# Substitutions in a minibinder against a Bacteroides DUF5004 protein

Target, a DUF5004 domain-containing protein from unclassified Bacteroides: MKTIKYISLLLIAILGLSSCQDDDYEVGTPFNKVEGVMGDWSVKSVLLMNEAGEQMDITSYFDFATFKINFKDDNTFEVTGNAPDFIGMATGTWSLDDAEAPMTVLLKNGDAKSQFGLVAPPRKGTNLKIKYVRMVGDEAIATYIYELSQN

Starting 85-residue minibinder: MKKDKDEKERKKYVKLWRKYLKEFEKLIKNVDKEDKEKAEKLMRIFLRYAWALEQIFDKFDNEELDKLLEKMINYIFELYKKMKK

Folding the sequences together gives this model.
Amino acid sequence: MKTIKYISLLLIAILGLSSCQDDDYEVGTPFNKVEGVMGDWSVKSVLLMNEAGEQMDITSYFDFATFKINFKDDNTFEVTGNAPDFIGMATGTWSLDDAEAPMTVLLKNGDAKSQFGLVAPPRKGTNLKIKYVRMVGDEAIATYIYELSQN
Amino acid sequence: MKKDKDEKERKKYVKLWRKYLKEFEKLIKNVDKEDKEKAEKLMRIFLRYAWALEQIFDKFDNEELDKLLEKMINYIFELYKKMKK
């Protein structure tokens, strides 16, 4: 049953992709999301979004240019510069909540843990978009969207 | 992480941010809705203070700070809209 359903979903994806412009002309091959996160990143822009979904670009108001984060292929990471507090640590290990459909990056160093969201599926060769949501109770009062570019 | 958990430091921050809340409310009352330059200047001040609060927010579980941050975000966007017109 699972094998038949996966084949059907793959065939639908292939047919749907015939209208898309991928760099790889082979339809149906999923891209590696882990490779999309790996790299040495710096800040291109930061957006602040309120609960209503309104956005403002806050990049020029702070010194985001010094924040750098390197996600390595051995599952370690290193942060330098003015990291936002939600990162929570300068070094440690990183992982994804799901290797095929990641929504969350998990950071760990001993007992220290933090996490933040992915805005879109990460793909090698594209900018990495991450988000941090400030919750007060059940309300998302602010969302910080970081667009990161390779160094 | 001794200084992140210091109760004396927590009380200092709560007192400081309560004072900031009162000052912010006075400043917003004095903004003329037609004065875009004053609105932009005030928005930058609110944004820097909200950002400072965000950097310490999770160190202190405090309902007053929760309400302050929410108000500051709302004020920032209110002022931002005035700047754009």

Binder helix 2 runs past target Y61, F62, Y144, D85 and R134. Helix 3 covers target strand residues, including L48, M56, V136 and I141. Both chains have an E54 and a Q55. All structures and binding effects come from computational prediction, not experiment. Each step modifies the baseline, the best design so far.

## Step 1: D58N, E70D, F77L

D58N, E70D and F77L give much lower predicted affinity. No reliable pose emerges, so the new contacts are unknown. Plausible costs are neutralizing binder D58, which pairs with target R134, and shrinking F77, which spans target L48–N50 and E54–M56.

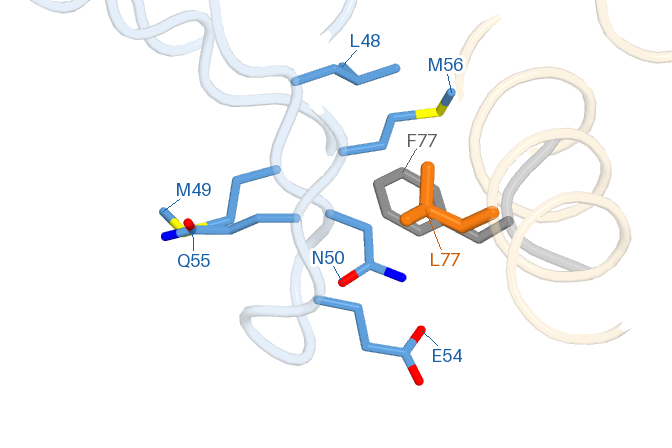
F77L near target L48–N50 and E54–M56, with the old side chain gray, the new one orange and target residues blue. Here and below, any dashes link polar atoms that lie close in one sampled model; the text follows the consensus of the predictions, so the two can differ.

## Step 2: E40M, R44K, W51F

With E40M, R44K and W51F on helix 2, predicted binding is sharply reduced. Binder M40 and K44 both lie against target Y61. F51 keeps target Y144 but loses the tryptophan's reach to F62 and F64. The responsible substitution is unclear.

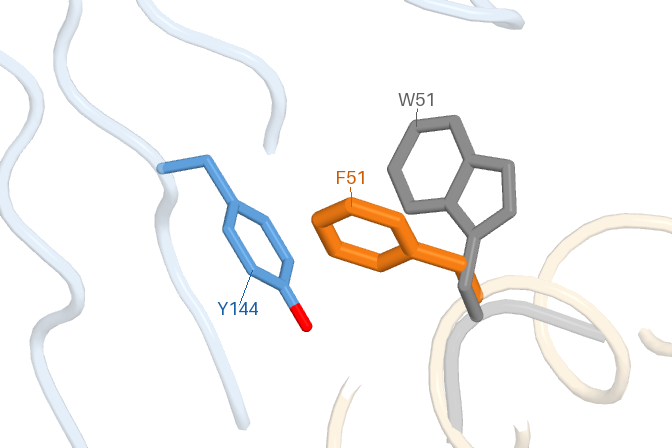
W51F beside target Y144, with the old binder overlaid on the new pose.

## Step 3: R44F, F57V, Y80H

R44F, F57V and Y80H improve predicted binding, and all enter the baseline. Binder F44 offers target Y61 an aromatic partner, a possible benefit. V57 only grazes target R134, and H80 stays on target M56. Binder E40 gains a hydrogen bond to Y61, binder Q55 shifts its bond from the backbone of target D85 to the side chain, and D58 loses one to target Y132.

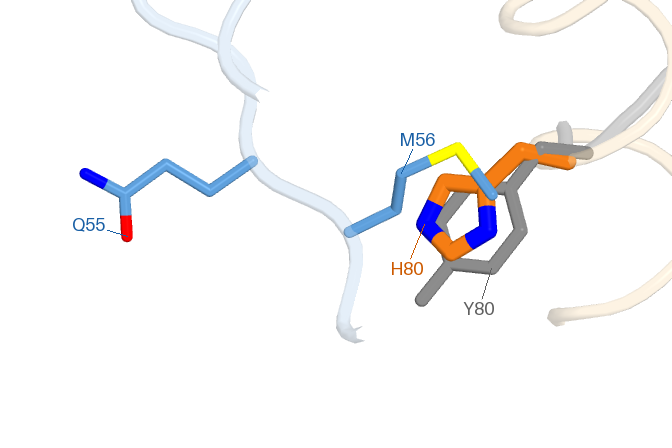
Y80H beside target Q55 and M56.

## Step 4: E40R, E54K, E70H

The E40R, E54K and E70H variant scores far below the baseline. Charge reversal at binder position 54 removes a salt bridge to target R134 and a hydrogen bond to Y144, probably the main cost. R40 also loses the bond to target Y61, while H70 gains one to target E51.

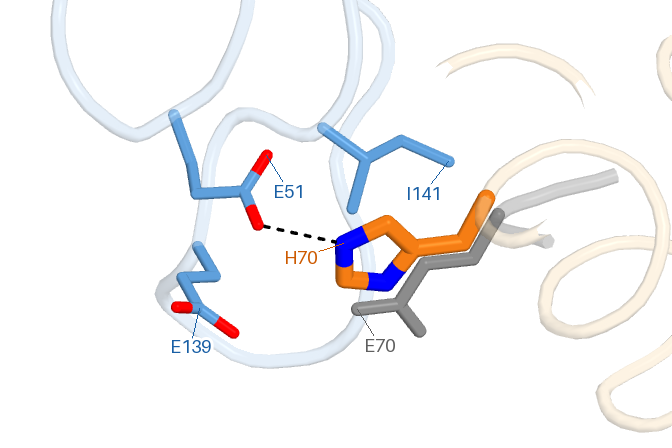
E70H among target E51, E139 and I141.

## Step 5: M43L, R48H, D66E

M43L, R48H and D66E leave predicted binding essentially unchanged, and the baseline stands. Each preserves its contacts: binder L43 with target M56 and Y61, H48 with F62 and the Y61 backbone, and E66 with V136.

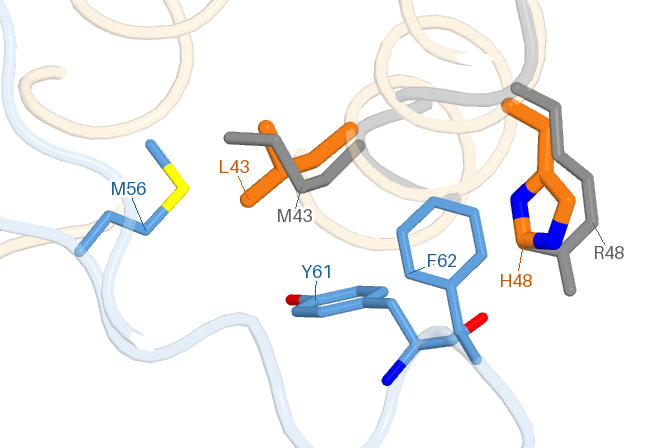
M43L and R48H near target M56, Y61 and F62.

## Step 6: M43G, L47N, D66A

After M43G, L47N and D66A, predicted affinity is far lower. Binder G43 has no side chain to cover target M56 and Y61, polar N47 loses target I58 and F62, and A66 hardly reaches V136. Lost hydrophobic packing is a likely cause.

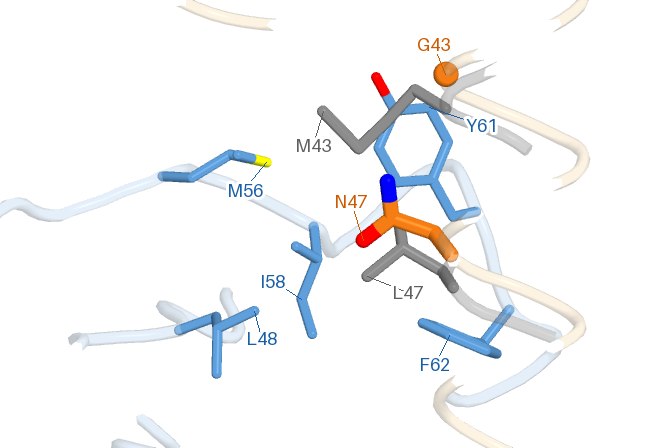
L47N and M43G facing target M56, I58, Y61 and F62.

## Step 7: E54D, F77E, K81R

E54D, F77E and K81R greatly reduce predicted binding. The pose is too uncertain to assign contacts. Binder E77 would bring a negative charge near target L48, M56 and acidic E54, while the shorter binder D54 may struggle to reach target R134.

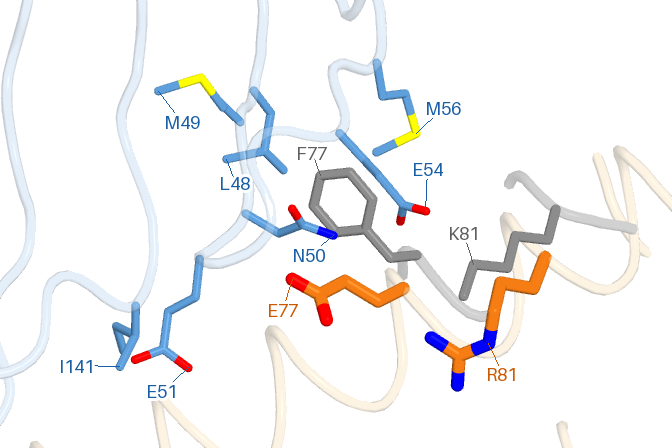
F77E and K81R near target L48, E54 and M56.

## Step 8: R48H, W51A, E70K

For R48H, W51A and E70K, predicted affinity is higher, and all are carried forward. On helix 3, K70 replaces like-charge proximity to target E51 and E139 with a salt bridge to E139, a plausible source of the gain. Binder H48 preserves the arginine's contacts. A51 keeps only target F62, so lost bulk alone seems not to explain step 2.

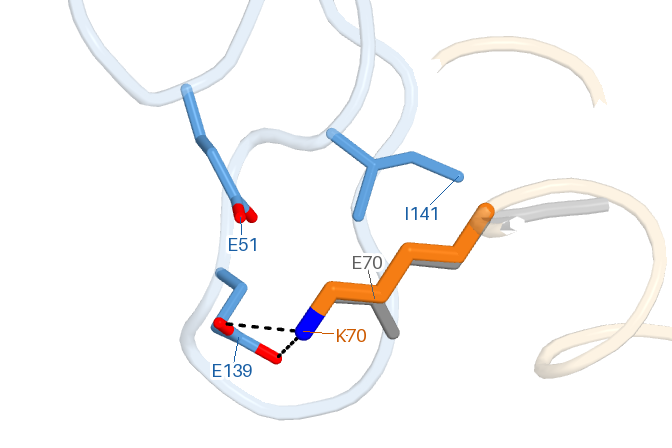
E70K among target E51, E139 and I141.

## Step 9: E40K, L47Y, L69E

The design with E40K, L47Y and L69E scores far below the new baseline. Binder Y47 reaches target L48 but loses F62, and its bulk may explain why M43 leaves target M56 and H48 leaves Y61 and F62. K40 gives up the hydrogen bond to Y61. A new salt bridge from binder E69 to target R134 does not rescue the combination.

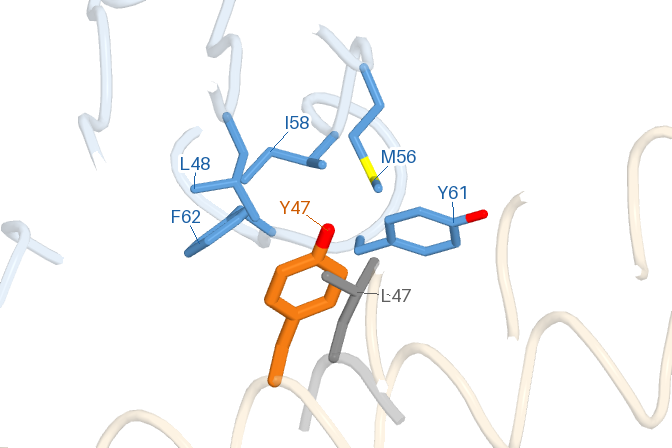
L47Y among target L48, I58, Y61 and F62.

## Step 10: E34F, F44Y, K81R

E34F, F44Y and K81R make little difference to predicted binding and are not retained. Binder loop position 34 has no lasting target contact. Y44 keeps a ring against target Y61, and R81 keeps the salt bridge to target E54.

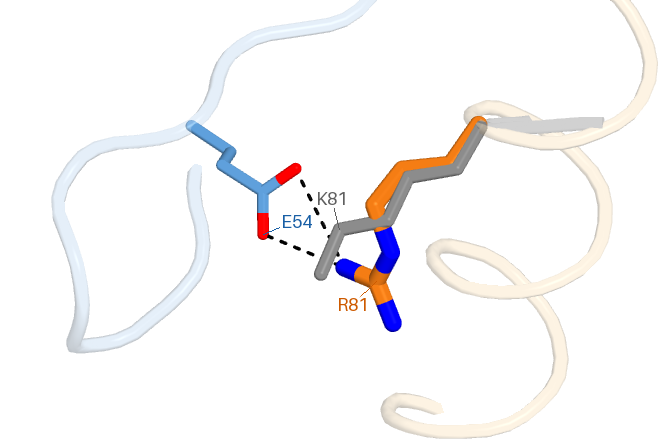
K81R beside target E54, with the old binder overlaid on the new pose.

## Step 11: D58Y, L69I, F77N

With D58Y, L69I and F77N, predicted affinity is much lower. Binder Y58 loses the salt bridge to target R134, I69 makes only glancing contacts, and N77 merely brushes target N50. Binder I76 and K81 also lose their partners, suggesting that helix 3 sits less snugly without the phenylalanine.

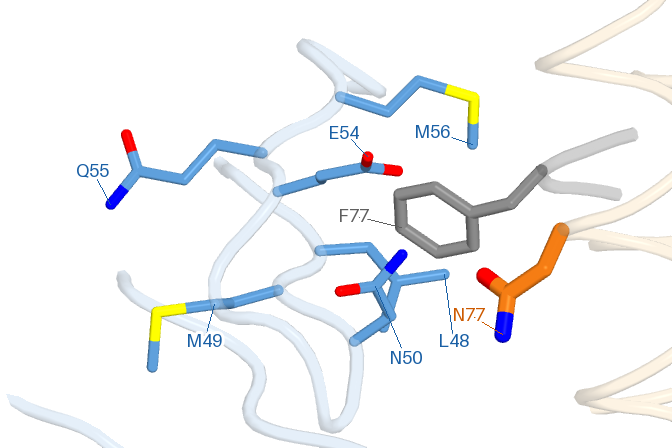
F77N facing target L48–N50 and E54–M56.

## Step 12: F44L, E54R, K70V

F44L, E54R and K70V reduce predicted binding. Binder L44 still meets target Y61, but R54 loses the salt bridge to R134, and V70 trades its pairing with E139 for packing on V136. These lost charge pairs probably contribute.

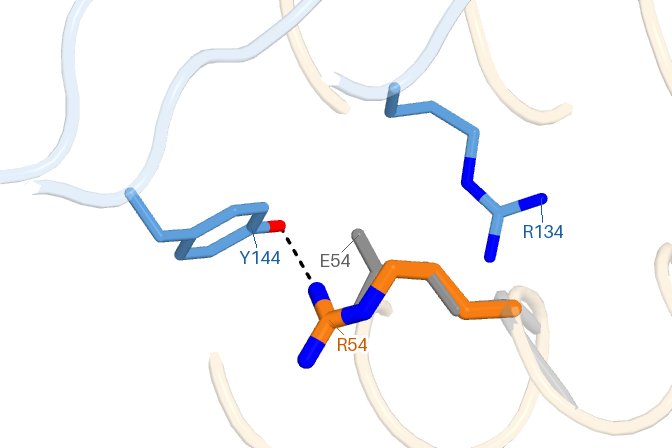
E54R beside target R134 and Y144.

## Step 13: E40N, E54R, L69P

The E40N, E54R and L69P variant scores below the baseline. Binder N40 keeps the bond to target Y61 and R54 forms one to Y132, but positions 54 and 58 both lose their salt bridges to R134. P69 shifts from target R134 and I141 to V136, and proline may distort helix 3.

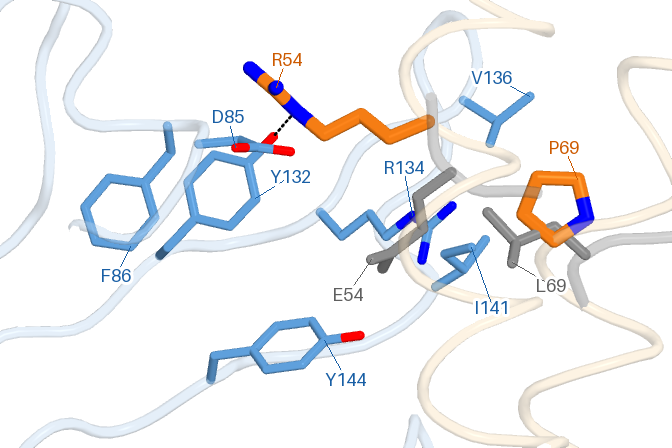
E54R and L69P near target Y132, R134, V136 and I141.

## Step 14: H48Y, E54W, D66I

H48Y, E54W and D66I give far lower predicted affinity. Binder Y48 loses target Y61 and F62, while I66 stays on V136. W54 spreads over target Y132, R134, A142 and Y144, but this packing apparently cannot offset the lost polar bonds.

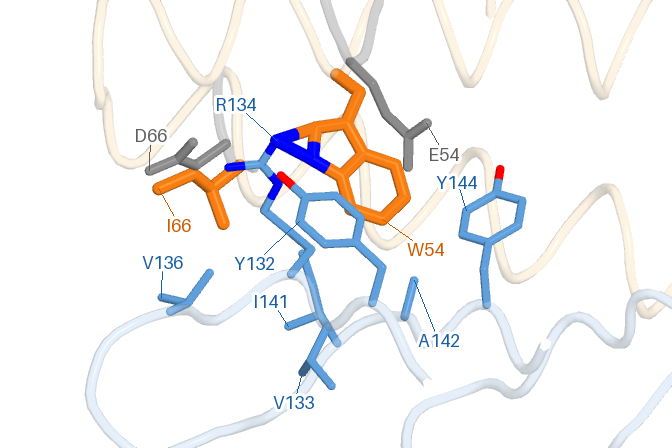
E54W and D66I near target Y132, R134, V136 and Y144.

## Step 15: E9M, R18K, H48Q

With E9M, R18K and H48Q, predicted binding is about the same, so the baseline stays. Binder positions 9 and 18, on helix 1, make no stable target contact. Q48 reproduces the histidine's hydrogen bond to the target Y61 backbone and its packing on F62.

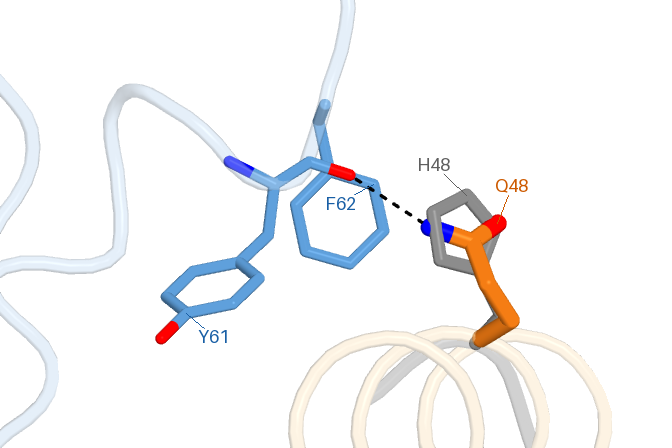
H48Q beside target Y61 and F62.

## Step 16: E40Q, E54F, K81E

E40Q, E54F and K81E lower predicted affinity. Binder Q40 loses its bond to target Y61, and F54 rests against R134 and Y144 without the glutamate's polar bonds. Binder E81 turns a salt bridge with target E54 into likely repulsion.

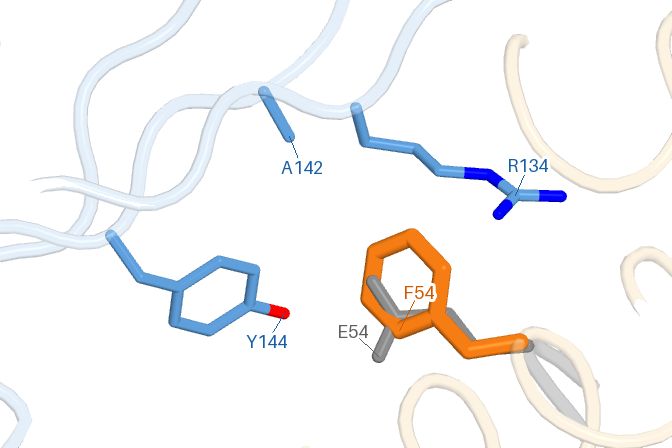
E54F beside target R134, A142 and Y144.

## Final design

The best design, from step 8, scores far above the start and has a confidently predicted interface. It carries R44F, R48H, W51A, F57V, E70K and Y80H.

Final sequence: MKKDKDEKERKKYVKLWRKYLKEFEKLIKNVDKEDKEKAEKLMFIFLHYAAALEQIVDKFDNEELDKLLKKMINYIFELHKKMKK

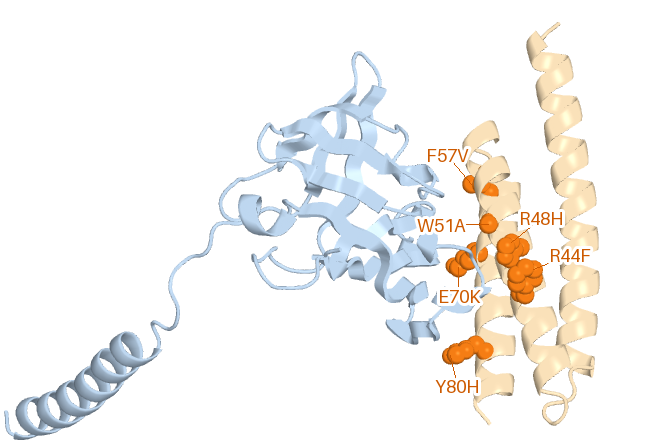
The final complex, with the target pale blue, the binder pale orange and substituted side chains as orange spheres.

## What the predictions favor

Because substitutions come in groups, each position's role is inferred. On helix 2, the predictions favor methionine or leucine at 43, leucine at 47 and an aromatic at 44, covering the target patch of M56, I58, Y61 and F62. Position 48 suits a donor to the target Y61 backbone (arginine, histidine or glutamine), and alanine suffices at 51. Binder E40 bonds to Y61, while binder E54 and D58 supply negative charge for target R134. Every design that replaces binder E54 scores lower.

On helix 3, they favor leucine at 69 against target R134 and I141, phenylalanine at 77 over target L48 and M56, and positive charges at 70 and 81 facing target E139 and E54. They disfavor removing these charge pairs, stripping the side chain at 43, placing tyrosine at 47 or 48, and putting smaller or polar residues at 47 or 77.